Student: Here are the target, ferrous iron transport protein A from Actinomycetes, and the starting antibody Fv.

Target: MPVPDPAVPPSDPGPVGSPTTGSTEAPGPGPADRLRATAPGTRVVVRSRIVSGFTDTLGELRSCDGTVAVIDTRGGPAQVVVAHVVAMRIVPPPPPRRSQRVPPG

Starting design: VH: EVQLQQSGAELVRAGSSVKMSCKASGYDFTSNSINWVKQRPGQGLEWIGYILPKYDSTKYNEKFKGKTTLTVDKSSSTAYMQLRSLTSEDSAVYFCARVAKLSGPLVLAYWGQGTTLTVSS VL: DISMTQGTSSLSARLGDRVTISCRASQDVGNYLNWYQQKPDGTVSLLIYYSSRLHSGVPSRFSGSGSGTDYSLTISTLEQEDIATYFCQQDLYKELTFGGGTKLEIK

Where do they meet?

Tutor: Around the target's R74 loop, strand residues R43, V45, D56 and L58, and the stretch from V91 to R97. Binder residues carry HC or LC, for heavy or light chain, and are numbered sequentially along each; unprefixed residues are the target's. All structures and outcomes here are computed predictions about the interface, not measurements. Each trial is compared with the baseline, the best design so far.

Student: Tell me whether HC S33A + LC E95L affects binding.

Tutor: It seems to: predicted binding weakens. HC S33, in CDR-H1, hydrogen-bonds to the R74 backbone; alanine lacks the hydroxyl and rests against G75 instead. Neither residue at LC 95 makes steady contact. The pose shifts and LC Y93 also loses its bond to R74, so a looser hold on that loop may be responsible.

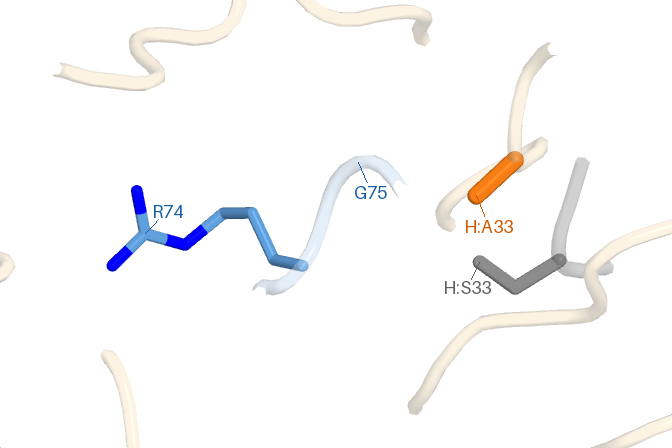
HC S33A beside R74 and G75, with the old side chain gray, the new one orange and target residues blue. Here and below, any dashes link polar atoms that lie close in one sampled model; a bond that most other predictions lack is treated as absent in the text.

Student: Is HC S103G + LC G30L predicted to be the better binder?

Tutor: Yes, predicted better. Neither position had steady contact. Now HC G103, in CDR-H3, grazes V8, F54 and T55, LC L30, in CDR-L1, brushes R89, and LC Y93 gains a hydrogen bond to the P92 backbone. Glycine may let its loop settle closer while leucine adds surface, but their shares can't be separated. Both enter the baseline.

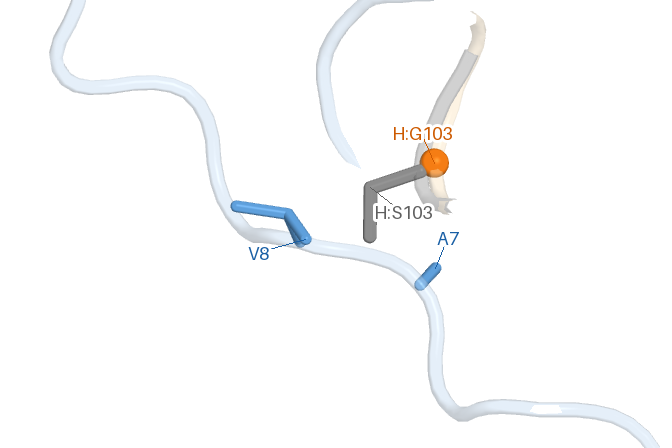
HC S103G near A7 and V8, with the old binder laid onto the new pose.

Student: Pick the word for HC Y50W + LC Y50E: stronger or weaker?

Tutor: Much weaker, as predicted. Tryptophan keeps the HC 50 packing on R74. LC Y50, in CDR-L2, hydrogen-bonds to R47; glutamate makes that a salt bridge but brings negative charge near D56. Repulsion or the bulkier ring may drive the shift in pose, which costs HC S33 and HC V99 their R74 contacts.

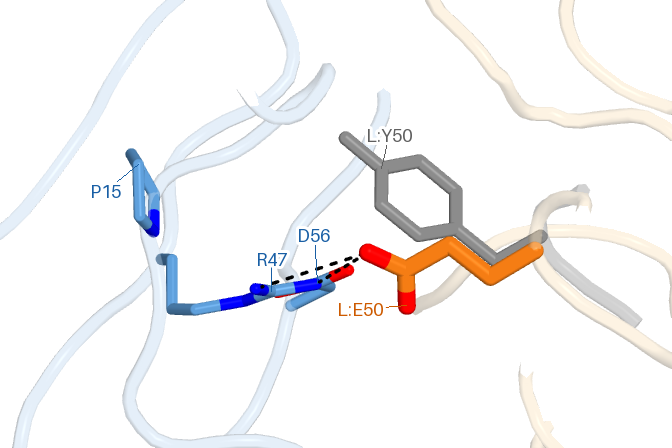
LC Y50E with P15, R47 and D56, the old binder laid onto the new pose.

Student: Does HC L52F + HC A100P affect binding?

Tutor: It seems to: modelled binding weakens. Phenylalanine covers G75 and G76 as the CDR-H2 leucine does, while proline loses alanine's faint contact with D5. HC K101 and LC Y32 lose hydrogen bonds to D56, and HC L106 leaves R74, perhaps because proline reshapes CDR-H3.

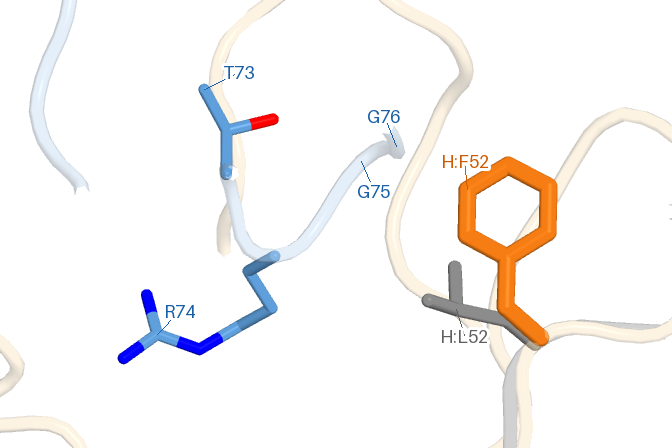
HC L52F beside the target loop from T73 to G76.

Student: Is HC L52N + LC E95P predicted to bind better?

Tutor: No, predicted far worse, with no reliable pose. Asparagine puts a polar group where leucine covers G75 and G76. Proline replaces a glutamate that only skims R97, but could distort CDR-L3. Either might be responsible.

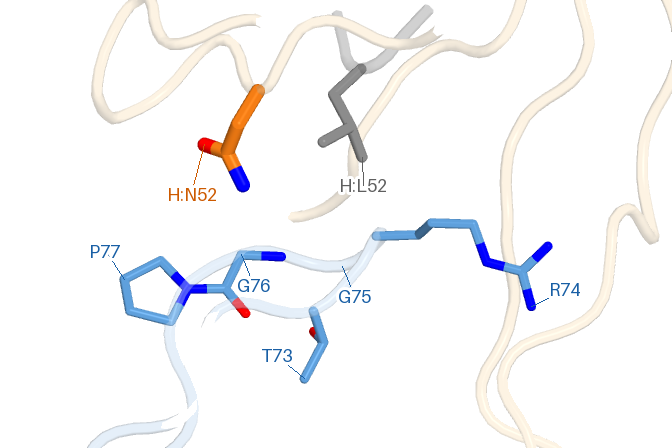
HC L52N beside target residues T73 to P77.

Student: HC L52T + HC L102S: stronger or weaker?

Tutor: Far weaker in the prediction. The shorter threonine only grazes G76, and serine gives up leucine's light touch on V8. Hydrogen bonds from HC K101 to D56 and LC D91 to R74 also go. Reduced nonpolar cover over the glycines is a plausible cause.

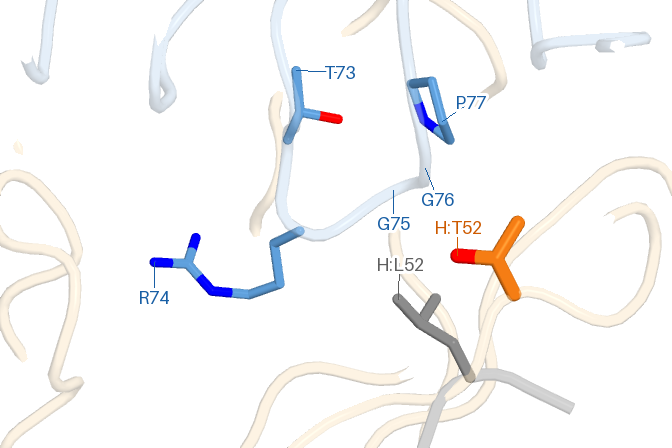
HC L52T beside target residues T73 to P77.

Student: Tell me whether HC L106I + LC L92M changes binding.

Tutor: It seems to: predicted binding falls sharply, and no dependable pose emerges. HC L106 lies against R74, while LC L92, in CDR-L3, packs against L58 and V91 and bonds to R43 through its backbone. Both replacements stay hydrophobic, so shape may matter at one or both sites.

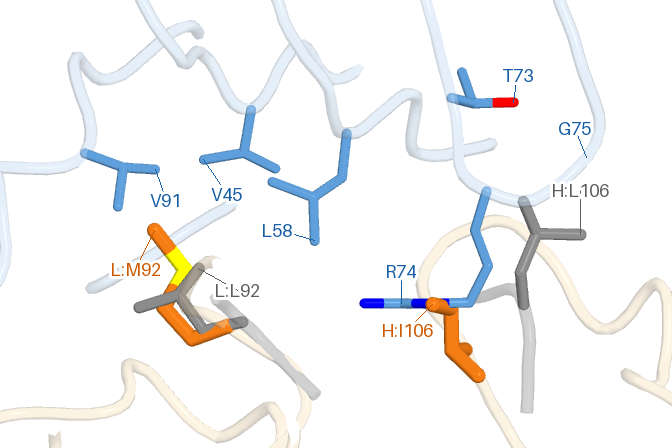
HC L106I + LC L92M laid onto the earlier pose, near L58, R74 and V91.

Student: Is LC D91Y + LC K94Y predicted to be an improvement?

Tutor: No, predicted far worse. LC D91 bonds to R74 through its backbone, and LC K94 forms a salt bridge with E60. The tyrosines end up in a different pose, LC Y91 against A37 and LC Y94 loosely near R36, P40 and C64. Swapping two CDR-L3 charges for bulky rings probably spoils the original fit.

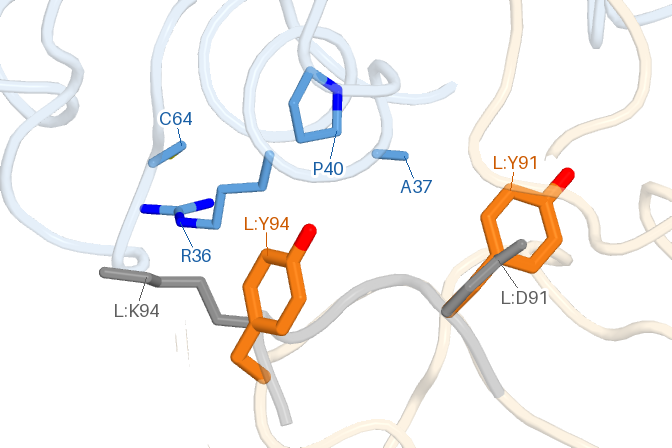
LC D91Y + LC K94Y near R36, A37, P40 and C64, with the old binder laid onto the new pose.

Student: Stronger or weaker for HC Y27L + HC V99Y?

Tutor: Neither; predicted about equal, so the baseline stays. HC 27 loses a marginal contact with P2. Tyrosine at HC 99 keeps valine's packing on R74 and adds a hydrogen bond, but the pose shifts and HC S33 and HC Y50 lose their R74 contacts. Gain and loss may cancel.

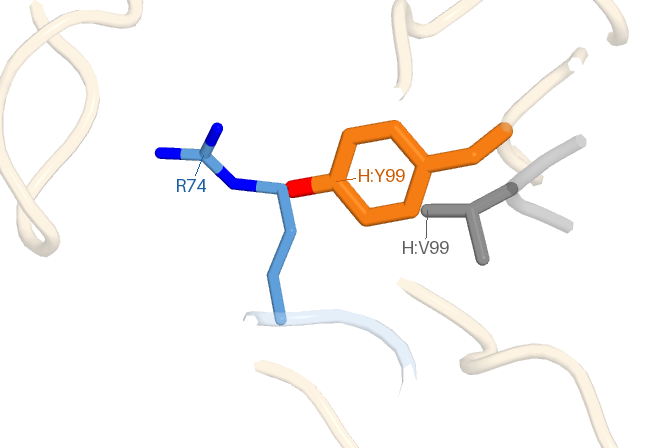
HC V99Y beside the target's R74.

Student: Does LC L30W + LC L92Y affect binding?

Tutor: It seems to: computed binding weakens greatly, leaving no trustworthy pose. Large rings replace the leucine near R89 and the one against L58 and V91. Crowding is plausible, though either mutation could cause it.

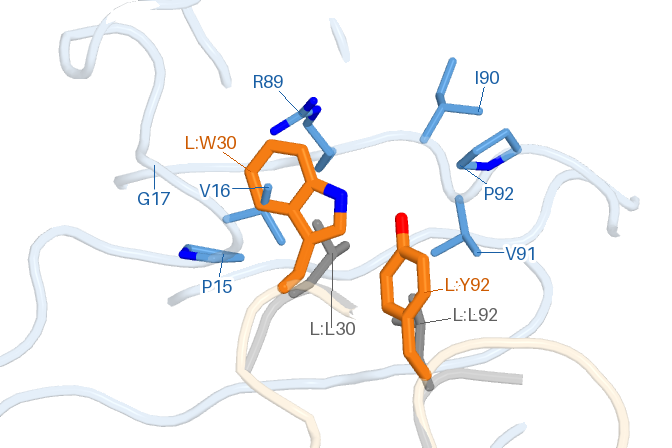
LC L30W + LC L92Y laid onto the earlier pose, near P15, R89, V91 and P92.

Student: Is LC K94R + LC L96D predicted to be the better binder?

Tutor: Yes, predicted better. LC L96 hardly reaches R74, whereas aspartate forms a salt bridge with it. Arginine at LC 94 gives up lysine's bridge to E60 but lies against both R43 and E60. HC K59 now bridges to E60 and HC N35 hydrogen-bonds to R74, although LC D91 and LC Y93 lose their bonds to R74. Pairing R74's charge probably helps, but isn't tested alone. Both mutations join the baseline.

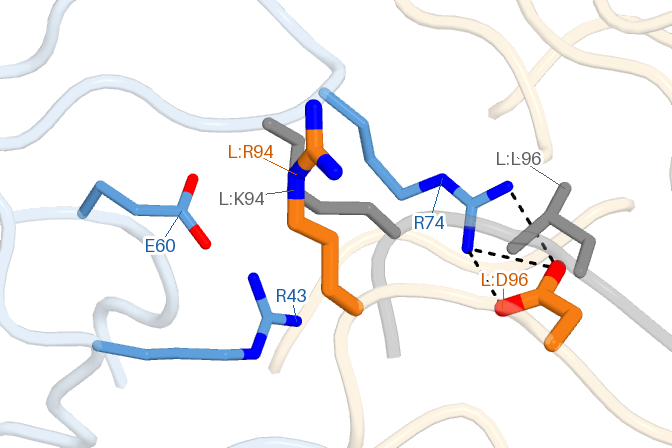
LC K94R + LC L96D with R43, E60 and R74.

Student: Pick the word for HC A100M + LC L92Y: stronger or weaker?

Tutor: Far weaker by prediction, with no credible pose. Methionine enlarges a residue that just brushes D5, and tyrosine again displaces the leucine against L58 and V91. Changes at LC 92 keep accompanying this result, suggesting a snug fit for leucine.

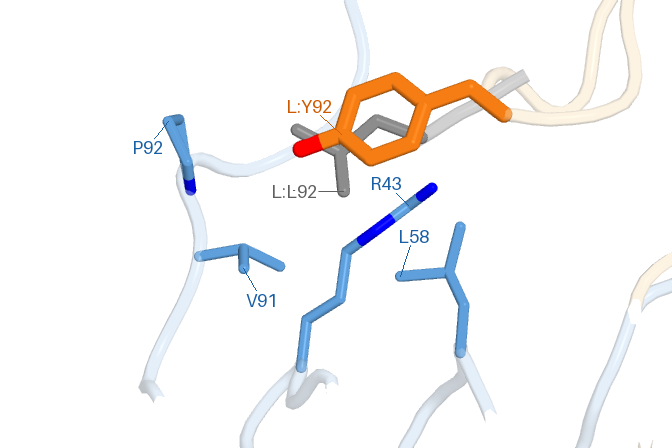
LC L92Y among R43, L58, V91 and P92.

Student: Tell me whether HC L52Y + LC R53S affects binding.

Tutor: It seems to: predicted binding weakens. Tyrosine covers G75 and G76 and also reaches P77, while serine drops LC R53's slight contacts with P9 and S11. HC N35 and HC L106 lose R74, and HC R98 loses a salt bridge to D5. Those losses may outweigh the extra packing.

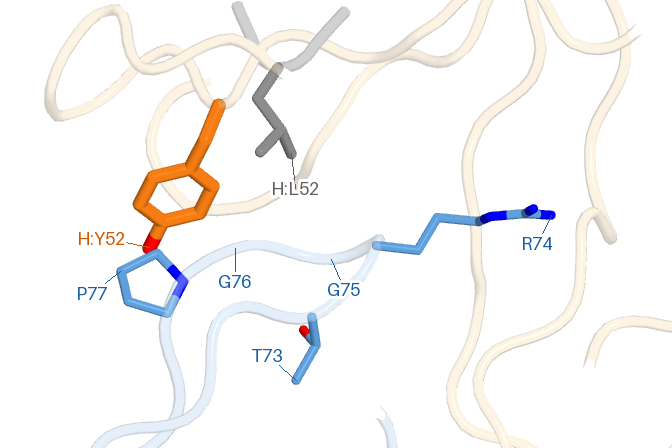
HC L52Y beside target residues T73 to P77.

Student: Is HC G104T + LC D96N predicted to bind better?

Tutor: No, predicted far worse, without a reliable pose. Threonine adds a branched side chain where a CDR-H3 glycine skims V8 and D56, and asparagine removes the charge paired with R74. This trial alone can't separate crowding from lost charge.

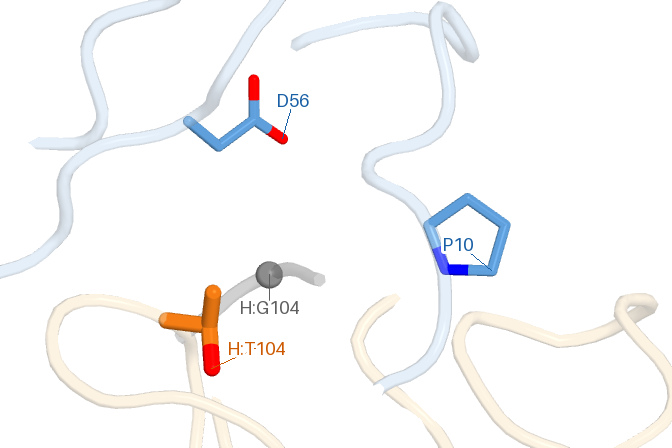
HC G104T near P10 and D56.

Student: HC K59H + HC L106W: stronger or weaker?

Tutor: Neither; about equal as modelled. Histidine loses the salt bridge to E60. Tryptophan keeps leucine's packing on R74, extends it to G75 and hydrogen-bonds to T73, perhaps compensating. HC 106 appears to have room for a ring, but the baseline stands.

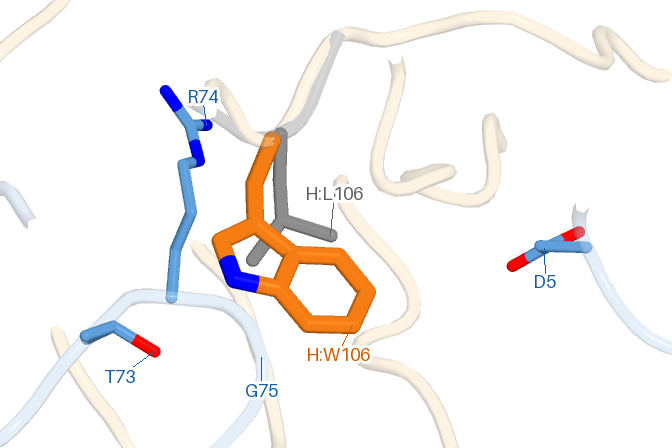
HC L106W with D5, T73, R74 and G75.

Student: Does LC L30I + LC Y32N affect binding?

Tutor: It seems to: predicted binding drops steeply, and the pose is uncertain. LC L30 now rests on R89, while LC Y32 lies against V45 and hydrogen-bonds to D56. Asparagine is probably too short to do both jobs, though the isoleucine may contribute.

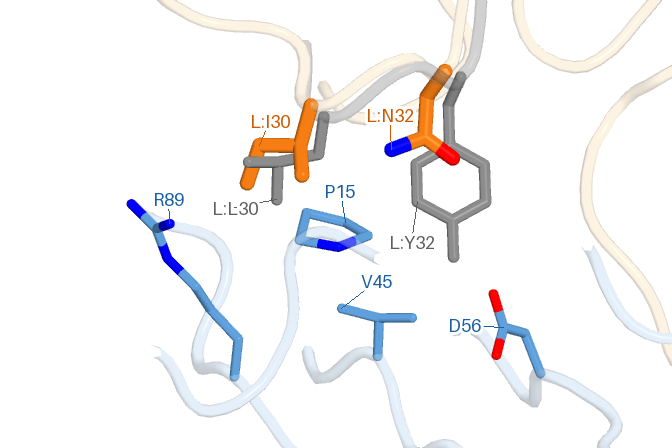
LC L30I + LC Y32N laid onto the earlier pose, near P15, V45, D56 and R89.

Student: Is HC V99T + LC Y32I predicted to be better?

Tutor: No, predicted far worse. Threonine preserves the packing on R74, but isoleucine contacts P15 in place of V45 and D56. Salt bridges to E60 and D5 vanish, as does LC Y50's bond to R47. This again suggests that both the ring and hydroxyl of LC Y32 matter.

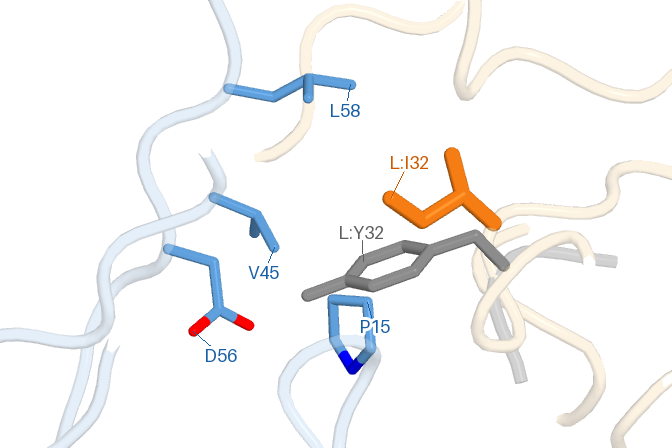
LC Y32I with P15, V45, D56 and L58.

Student: Stronger or weaker for HC P105K + LC D96N?

Tutor: Neither; predicted about equal, and not carried forward. HC P105 has no steady contact; lysine bridges to D56 but sits near the like-charged R47. Asparagine keeps a hydrogen bond to R74, and LC D91 takes over the salt bridge. LC D96N is therefore tolerable here, which casts suspicion on HC G104T in the earlier pairing.

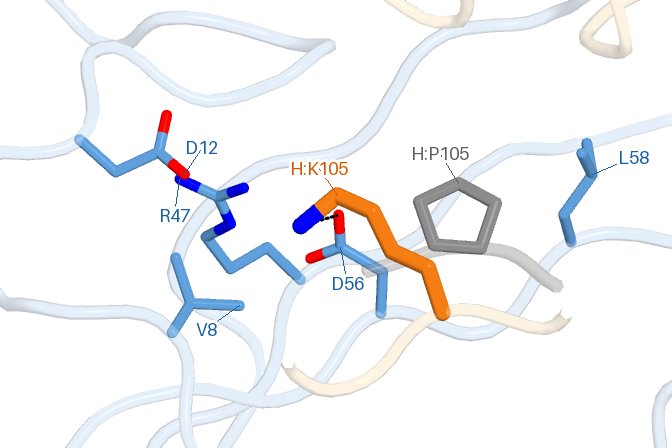
HC P105K with V8, D12, R47, D56 and L58.

Student: Which design comes out best overall?

Tutor: The one carrying HC S103G + LC G30L + LC K94R + LC L96D. It is predicted to bind far better than the start, with a confidently modelled interface.

Final design: VH: EVQLQQSGAELVRAGSSVKMSCKASGYDFTSNSINWVKQRPGQGLEWIGYILPKYDSTKYNEKFKGKTTLTVDKSSSTAYMQLRSLTSEDSAVYFCARVAKLGGPLVLAYWGQGTTLTVSS VL: DISMTQGTSSLSARLGDRVTISCRASQDVLNYLNWYQQKPDGTVSLLIYYSSRLHSGVPSRFSGSGSGTDYSLTISTLEQEDIATYFCQQDLYREDTFGGGTKLEIK

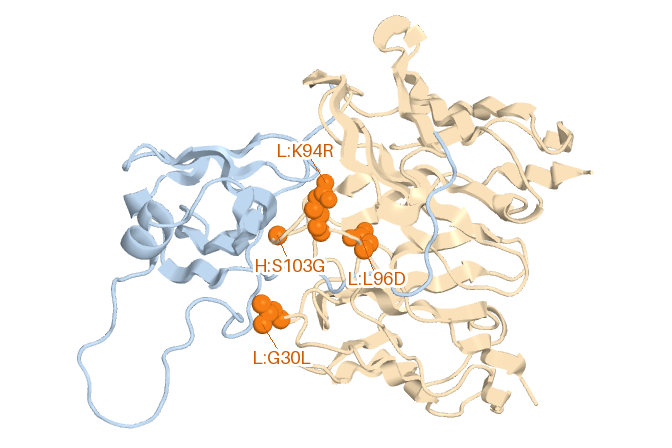
The whole final complex, with the target pale blue, the binder pale orange and side chains that differ from the start as orange spheres.

Student: What does this target want from a binder?

Tutor: The predictions favor surrounding R74: packing from HC Y50, HC V99 and HC L106, hydrogen bonds from HC S33 and HC N35, and a nearby carboxylate such as LC D96. They favor leucine at HC 52 over G75 and G76, at LC 92 against L58 and V91, and at LC 30 against R89. Tyrosines suit LC 32, spanning V45 and D56, and LC 50, facing R47. Positive side chains at HC 59 and LC 94 suit E60, and glycines suit HC 103 and HC 104.

They disfavor small polar residues at HC 52, replacing LC L92 or LC Y32, and tyrosines at LC 91 and LC 94 together. Charges placed between R47 and D56 bring no predicted gain, probably because attracting one means repelling the other. Since mutations come in pairs, each single-position preference remains an inference.